Designing a minibinder for a DeoR family transcriptional regulator

The target is a DeoR family transcriptional regulator from the Klebsiella/Raoultella group.

Target sequence: MLDYAAFPKQRQALICQILQENGRVVCAELASRLNVSEHTIRRDLHELSREGYCKKVYGGAVMTLPEAGGL

Starting binder: SIINALRRLVEVLKRLKPKAPLRYRTLMRLVIEWIEELLEYIENGESVSEEFLRLAYRVGMRLIRRYMRRLRRRANGGGEEEAEEEEENQ

Predicted starting complex, target first:
């Protein structure tokens, strides 16, 4: 069973993969796709942004990580 | 078995993680923690569908393959990788 509410690490890993592939994510779209609240997605993006993985923007996030630590 | 495959996958990810750049380290950490939660569920007698275990395996293997492909591009001087690589300048 795919239950993104029950496994936050799986959900965040998927968000990271989408960020890597598309360069951006939209909270409303992720919430609908993953069947969780927008608040849950916003919290995930906040945590990923604190780690430097992405930058929060209105309604979502964009990928801003350099590929290698020296990029 | 899929359980043993997942344990081996976690070992590989843990060996790769400290050497990987931040964009891969974060994703590797998340996948490791997810798989370890699944394995812990099983050890505690919880039910986890085989489909979910196989999904976790596919996600982990795709991550490893993507990272290994990136390493190969850097070794061969790939244009994409070269354009993003800035190892000497501050």
């Amino acid at each position: 069973m795919l239950d993104y509410a029950a496994f936050p690490k799986q959900r965040q890993a998927l968000i990271c993969q989408i960020l890597q592939e598309n360069g951006r994510v939209v909270c409303a779209e992720l919430a609908s796709r993953l069947n969780v609240s927008e608040h849950t997605i916003r919290r995930d993006l906040h945590e990923l942004s604190r780690e430097g993985y992405c930058k929060k923007v209105y309604g979502g996030a964009v990928m801003t990580l350099p590929e290698a630590g020296g990029l | 078995s899929i359980i043993n495959a997942l344990r081996r996958l976690v070992e590989v990810l843990k060996r790769l993680k400290p050497k990987a750049p931040l964009r891969y380290r974060t994703l590797m950490r998340l996948v490791i923690e997810w798989i370890e939660e699944l394995l812990e569920y099983i050890e505690n007698g919880e039910s986890v569908s085989e489909e979910f275990l196989r999904l976790a395996y596919r996600v982990g293997m795709r991550l490893i393959r993507r990272y290994m492909r990136r390493l190969r591009r850097r070794a061969n001087g790939g244009g994409e990788e070269e354009a993003e690589e800035e190892e000497e300048n501050q």

All structures and outcomes here are computed predictions, and none has been measured in the laboratory.

1. What does T26V/L27F/Y41I, all in helix 2, do to the starting binder? The variant is predicted to bind more tightly and becomes the template, the design on which further substitutions are made. Where L27 met only the target's A13, the larger F27 also reaches C16, Q17 and Q20. V26 and I41 keep their predecessors' target partners, Y53 and F7 respectively, and binder W34 gains contact with target A13. The ring's wider coverage plausibly helps, though it cannot take sole credit.

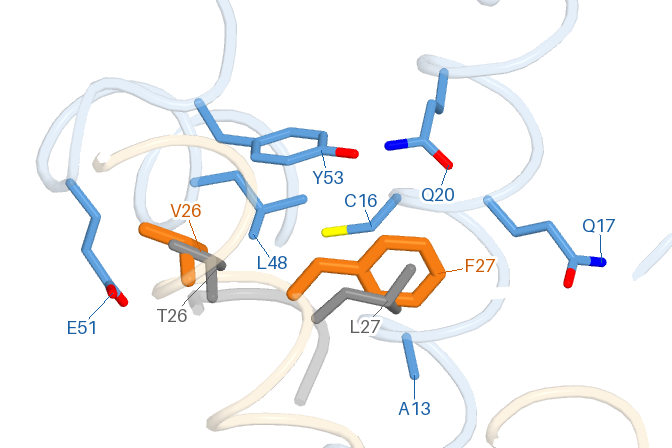
L27F and T26V near target A13, C16, Q17, Q20 and Y53, with old side chains gray, new ones orange and target residues blue. In every panel, a dashed line is a polar contact in that particular model; the description keeps to bonds found in a majority of the models.

2. How does the template respond to Y24T/F27T/L30N in helix 2? Predicted binding is far weaker. Binder Y24 only grazed target Q20, but F27 covered a broad patch and L30 rested on target Q12 and A13. The variant has no reliable bound structure; its small polar groups probably cannot replace that hydrophobic packing.

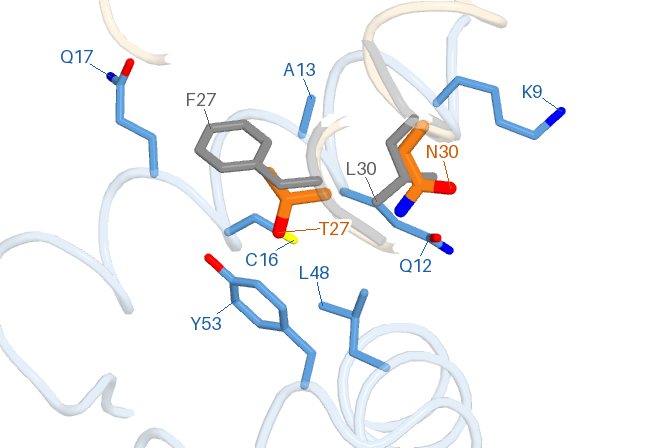
F27T and L30N overlaid on the template's pose, near target Q12, A13, C16 and Q17.

3. What about V31Y/E33Q/V59K, spanning helices 2 and 3? This is a much poorer predicted binder, with no convincing placement on the target. E33Q removes the charge that paired with target K9. Binder V31 lay just within reach of target A13, and V59 of target L14 and Q17, so bulky tyrosine and charged lysine may also fit badly.

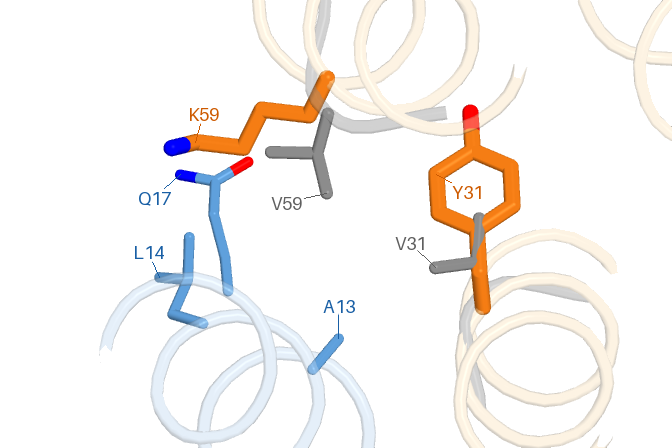
V59K and V31Y superimposed on the template's pose, beside target A13, L14 and Q17.

4. What happens when F27S/W34L replaces two rings in helix 2? The pair is predicted to destabilize the complex severely, and no trustworthy pose emerges. Binder W34 lay against target K9, Q10 and A13, next to the patch under binder F27. Smaller side chains presumably leave much of this target helix uncovered.

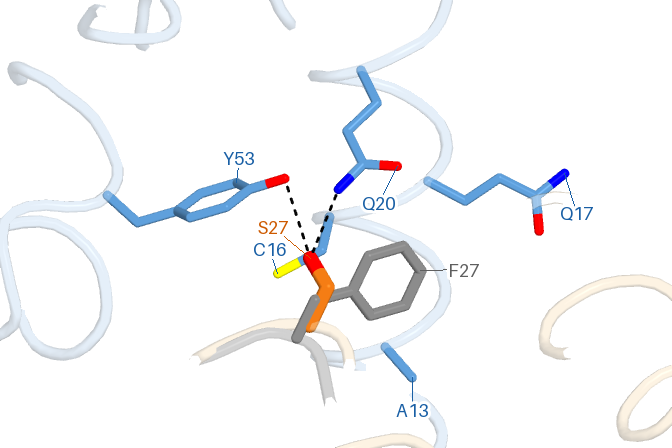
F27S with target A13, C16, Q17, Q20 and Y53.

5. Does Y24Q/L30W, again in helix 2, help or hurt? It is predicted to bind far more weakly, and its position on the target is uncertain. Binder Y24 had little contact to lose. Tryptophan may be too large for leucine's place against target Q12 and A13, although the two substitutions cannot be separated.

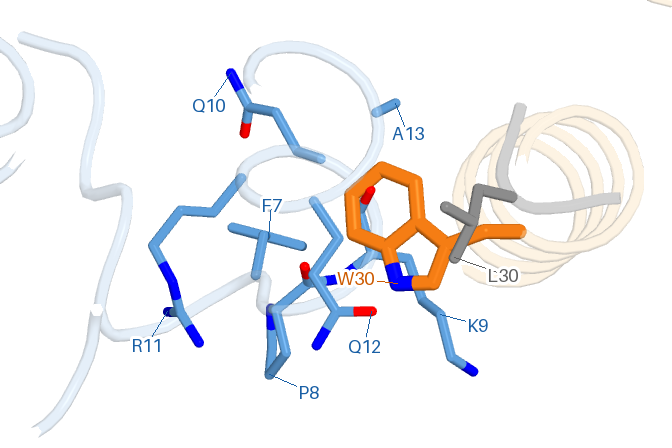
L30W laid onto the template's pose, near target K9, Q12 and A13.

6. How does L30N/W34Q/F52L, across helices 2 and 3, fare? Predicted binding weakens sharply, with no dependable bound arrangement. The two hydrophobic residues that shared target A13 become polar amides, and position 52 loses the ring that touched target L2, F7 and Q10. Reduced nonpolar burial is a likely cause.

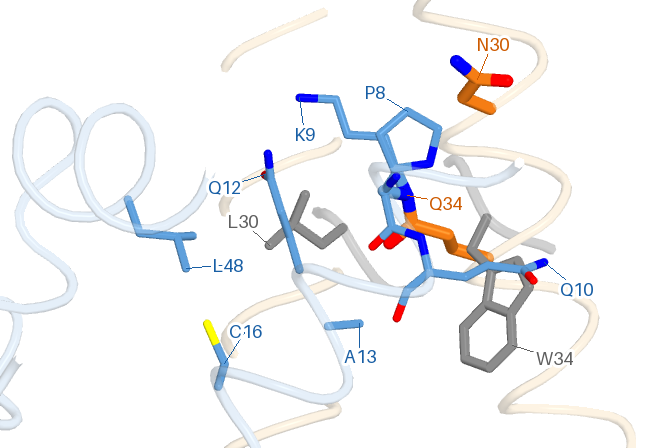
W34Q and L30N among target K9, Q10, Q12 and A13.

7. What does R66H in helix 3 do on its own? It gives a poorer predicted binder. Arginine lay against target Q20 and hydrogen-bonded to both its side chain and its backbone, whereas histidine hardly reaches it. Arginine's length and multiple hydrogen-bond donors seem to suit this spot, and the template keeps it.

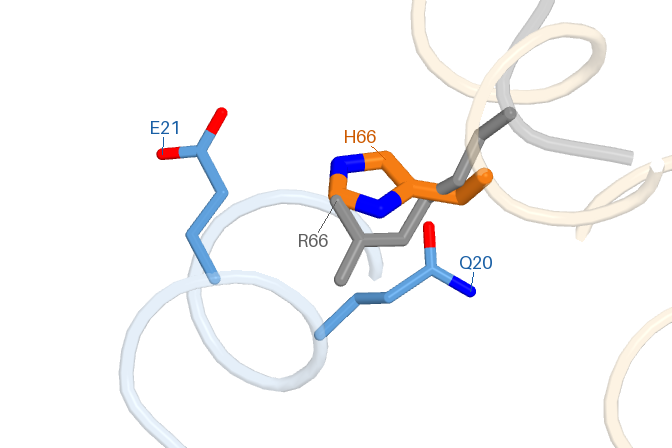
R66H beside target Q20 and E21.

8. And I35V, which trims one carbon from a helix 2 side chain? It is predicted to stabilize the complex and joins the template. Neither isoleucine nor valine touches the target consistently, though elsewhere binder L22 gains contact with target G52. A small adjustment within the binder is possible, but the contacts do not establish a cause.

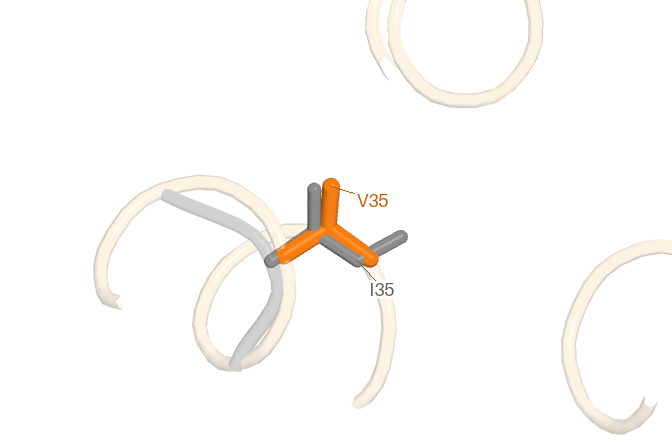
I35V, with no target residue near enough to be drawn.

9. What follows from P21V/R23F, in helix 2 and the loop before it? The variant is predicted to bind more weakly than the new template. F23 keeps arginine's contacts with target Y53, M63 and P66 and adds Q20. However, P21 sat against target G70 and L71, while V21 merely brushes target E67. Losing proline's packing or rigidity may outweigh the added contact.

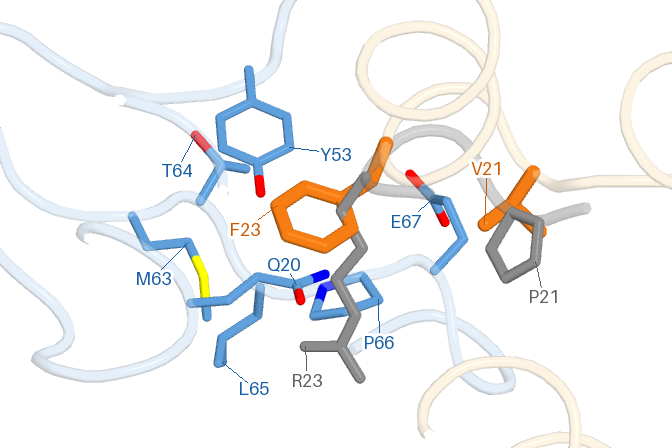
R23F and P21V near target Q20, Y53, M63, P66 and E67.

10. What if A20F/L22F/W34F places phenylalanines in that loop and helix 2? The result is a far poorer predicted binder that cannot be placed with confidence. Binder A20 had no lasting contact, L22 met target G52, and W34 met target Q10 and A13. Extra bulk at the first two sites, or the smaller ring at the third, could be responsible.

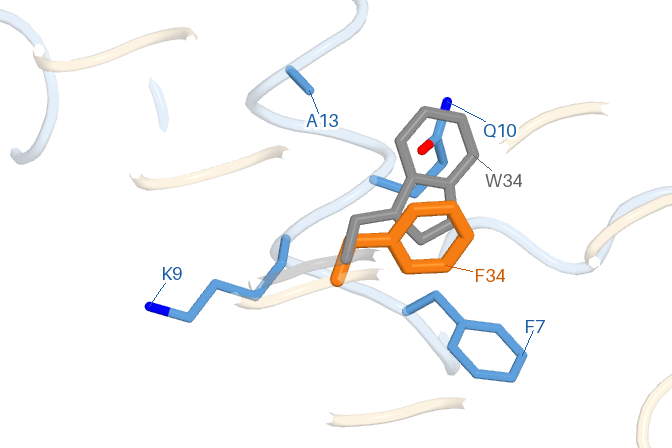
W34F with target F7, K9, Q10 and A13.

11. How does L38F/V59I/R70L, in helices 2 and 3, compare with the template? Its predicted binding is weaker. F38 reaches target F7 where leucine had no steady partner, and I59 settles against target Q17, which valine only skimmed. Position 70 stays out of regular contact. These contacts do not explain the decline.

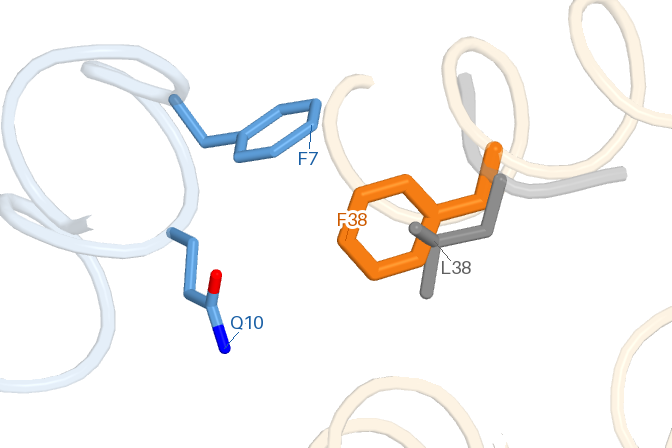
L38F beside target F7 and Q10.

12. What is the effect of F27M/E33R in helix 2? The complex is predicted to be greatly destabilized, with no reliable pose. Flexible methionine replaces a ring that spans target A13, C16, Q17, Q20 and, in this template, Y53. Arginine puts a positive charge where glutamate formed a salt bridge with target K9, probably turning attraction into repulsion.

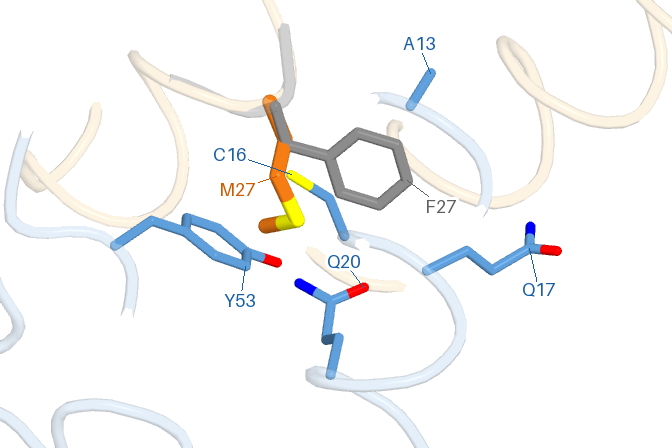
F27M overlaid on the template's pose, against target A13, C16, Q17, Q20 and Y53.

13. Where does L22F/W34Q/F52L, in helices 2 and 3, lead? To much weaker predicted binding, in a different pose. F22 loses leucine's contact with target G52. Position 34 moves from target Q10 and A13 to C16 and Y53, and position 52 from target L2, F7 and Q10 to A13 and L14. Tryptophan may help set the binder's orientation, though it does not change alone here.

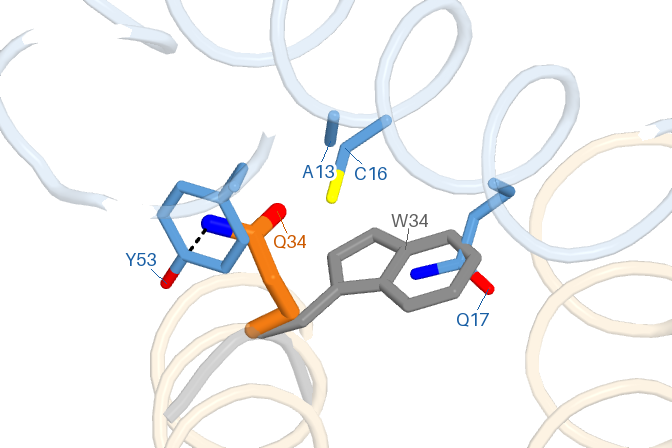
W34Q with the old binder laid onto the new pose, near target A13, C16, Q17 and Y53.

14. What comes of F27L/L55N/L63H, which pairs the original helix 2 leucine with polar residues in helix 3? It makes a far poorer predicted binder. L27 retains only A13 and C16 of the ring's target patch, N55 loses a light touch on target L2 and Q10, and position 63 still just grazes target Q20. Binder R23 gains target E67, but P21 loses target L71, W34 loses target A13, and R66 loses its hydrogen bond to the target's Q20 backbone. The interface appears to loosen well beyond the substituted sites.

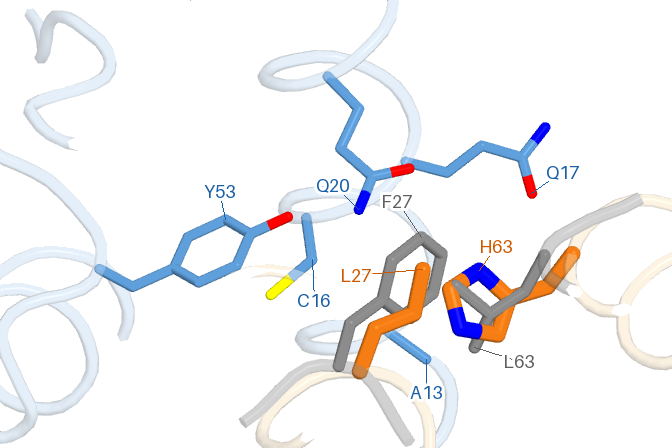
F27L and L63H near target A13, C16, Q17, Q20 and Y53.

15. How does helix 2 take R25Y/L30D/I41L? The design is predicted to bind far more weakly, and no clear binding mode appears. Binder R25 had no stable contact and I41 scarcely met target F7. Suspicion therefore falls on L30D, since burying a charge against target Q12 and A13 would mean stripping away its water.

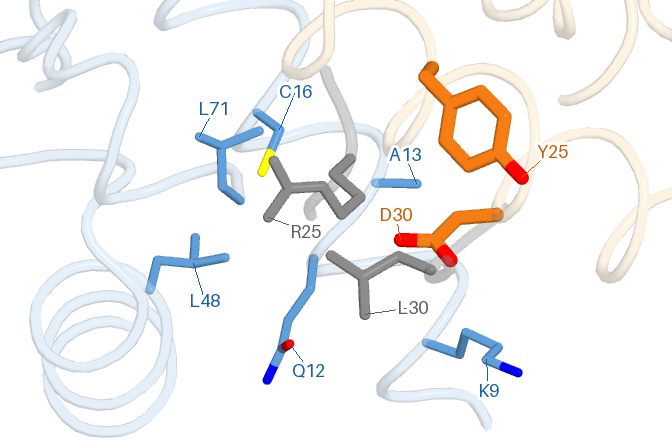
L30D and R25Y with target K9, Q12, A13, L48 and L71.

16. What does F27H/R70Y, in helices 2 and 3, change? It is predicted to destabilize the complex greatly. H27 hydrogen-bonds to the backbone of target A13 and touches C16 and Q17, but gives up Q20 and Y53. Position 70 remains without a steady partner. Binder P21 again loses target L71, and R66 its bond to the target backbone. A new hydrogen bond apparently does not compensate for a smaller, more polar ring.

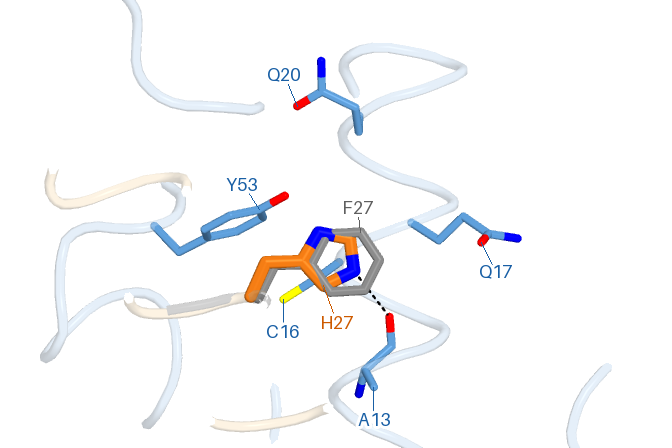
F27H among target A13, C16, Q17, Q20 and Y53.

17. How does L30M/R62N, in the same two helices, turn out? Predicted binding is much weaker, and the pose shifts. M30 keeps target Q12 and A13 and adds L48, but short, neutral N62 loses arginine's salt bridge with target E21. Binder W34 and L55 gain target L14, while binder P21, L22 and F27 lose target L71, G52 and A13, respectively. Either the lost charge pair or methionine's extra length could drive the shift.

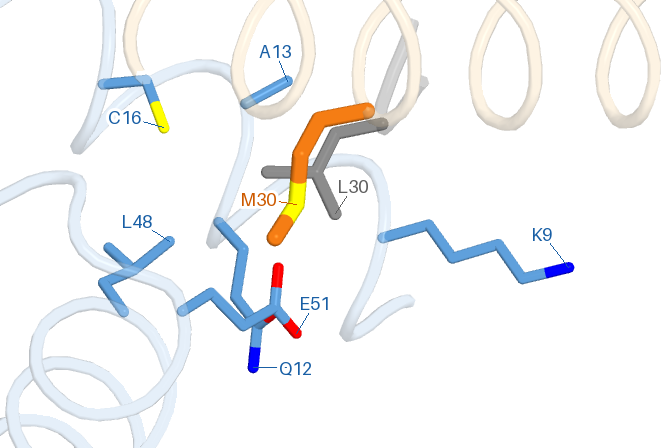
L30M near target Q12, A13, C16 and L48.

18. What happens with F52S/N76Q in helix 3? The variant is predicted to bind far more tightly and becomes the template. F52 lay against target L2, F7 and Q10, whereas S52 only brushes target M1; position 76 has no steady contact either way. Binder L55 now rests on target L14, although P21 loses target L71. Removing the ring may let helix 3 sit better, but neither substitution is tested alone.

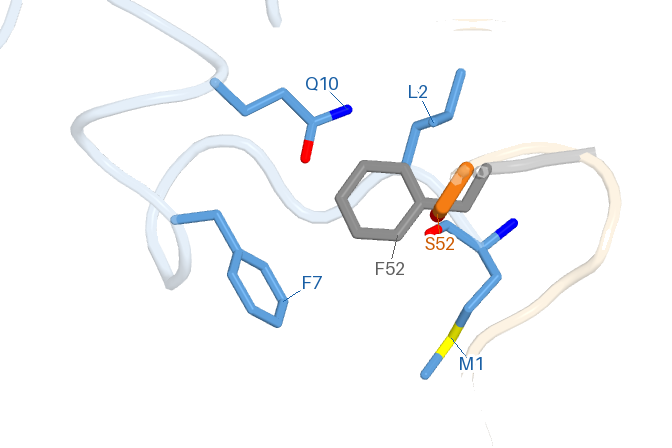
F52S beside target M1, L2, F7 and Q10.

The best design overall carries T26V/L27F/I35V/Y41I/F52S/N76Q, from rounds 1, 8 and 18. It is a far better predicted binder than the starting design, and its interface is modelled with confidence.

Final binder: SIINALRRLVEVLKRLKPKAPLRYRVFMRLVIEWVEELLEIIENGESVSEESLRLAYRVGMRLIRRYMRRLRRRAQGGGEEEAEEEEENQ

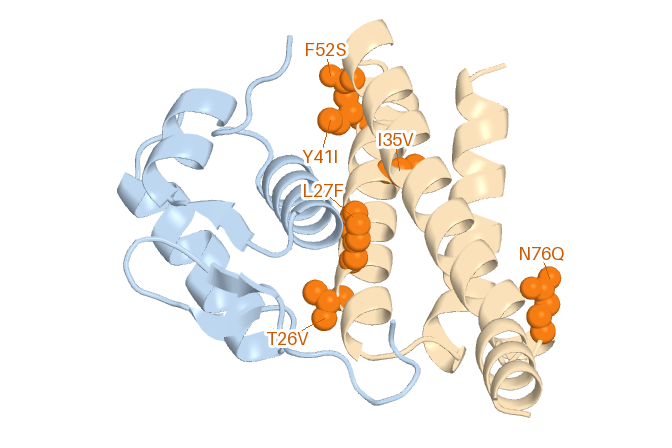
The final complex, with the target pale blue, the binder pale orange and side chains that differ from the start as orange spheres.

The predictions favor a hydrophobic face on binder helix 2, laid along the target helix from K9 to Q20. It needs phenylalanine at 27 for target A13, C16, Q17, Q20 and Y53, leucine at 30 for target Q12 and A13, and tryptophan at 34 for target K9, Q10 and A13. Every variant replacing one of these fares far worse, though always with other substitutions present. Around them, binder L22, R23 and V26 cover the target's E51 to Y53 stretch, while aliphatic I41, L55 and V59 meet target F7, L14 and Q17, respectively.

Charged side chains complete the modelled interface: binder E33 pairs with target K9, R29 with target E51 and R62 with target E21, and the long R66 reaches the backbone of target Q20. The predictions also favor valine at binder position 35, and serine at 52 together with glutamine at 76. They argue against shrinking the central rings, making position 30 polar or bulky, and disrupting the charge pairs at 33 and 62. Added contact alone is a poor guide to tighter predicted binding.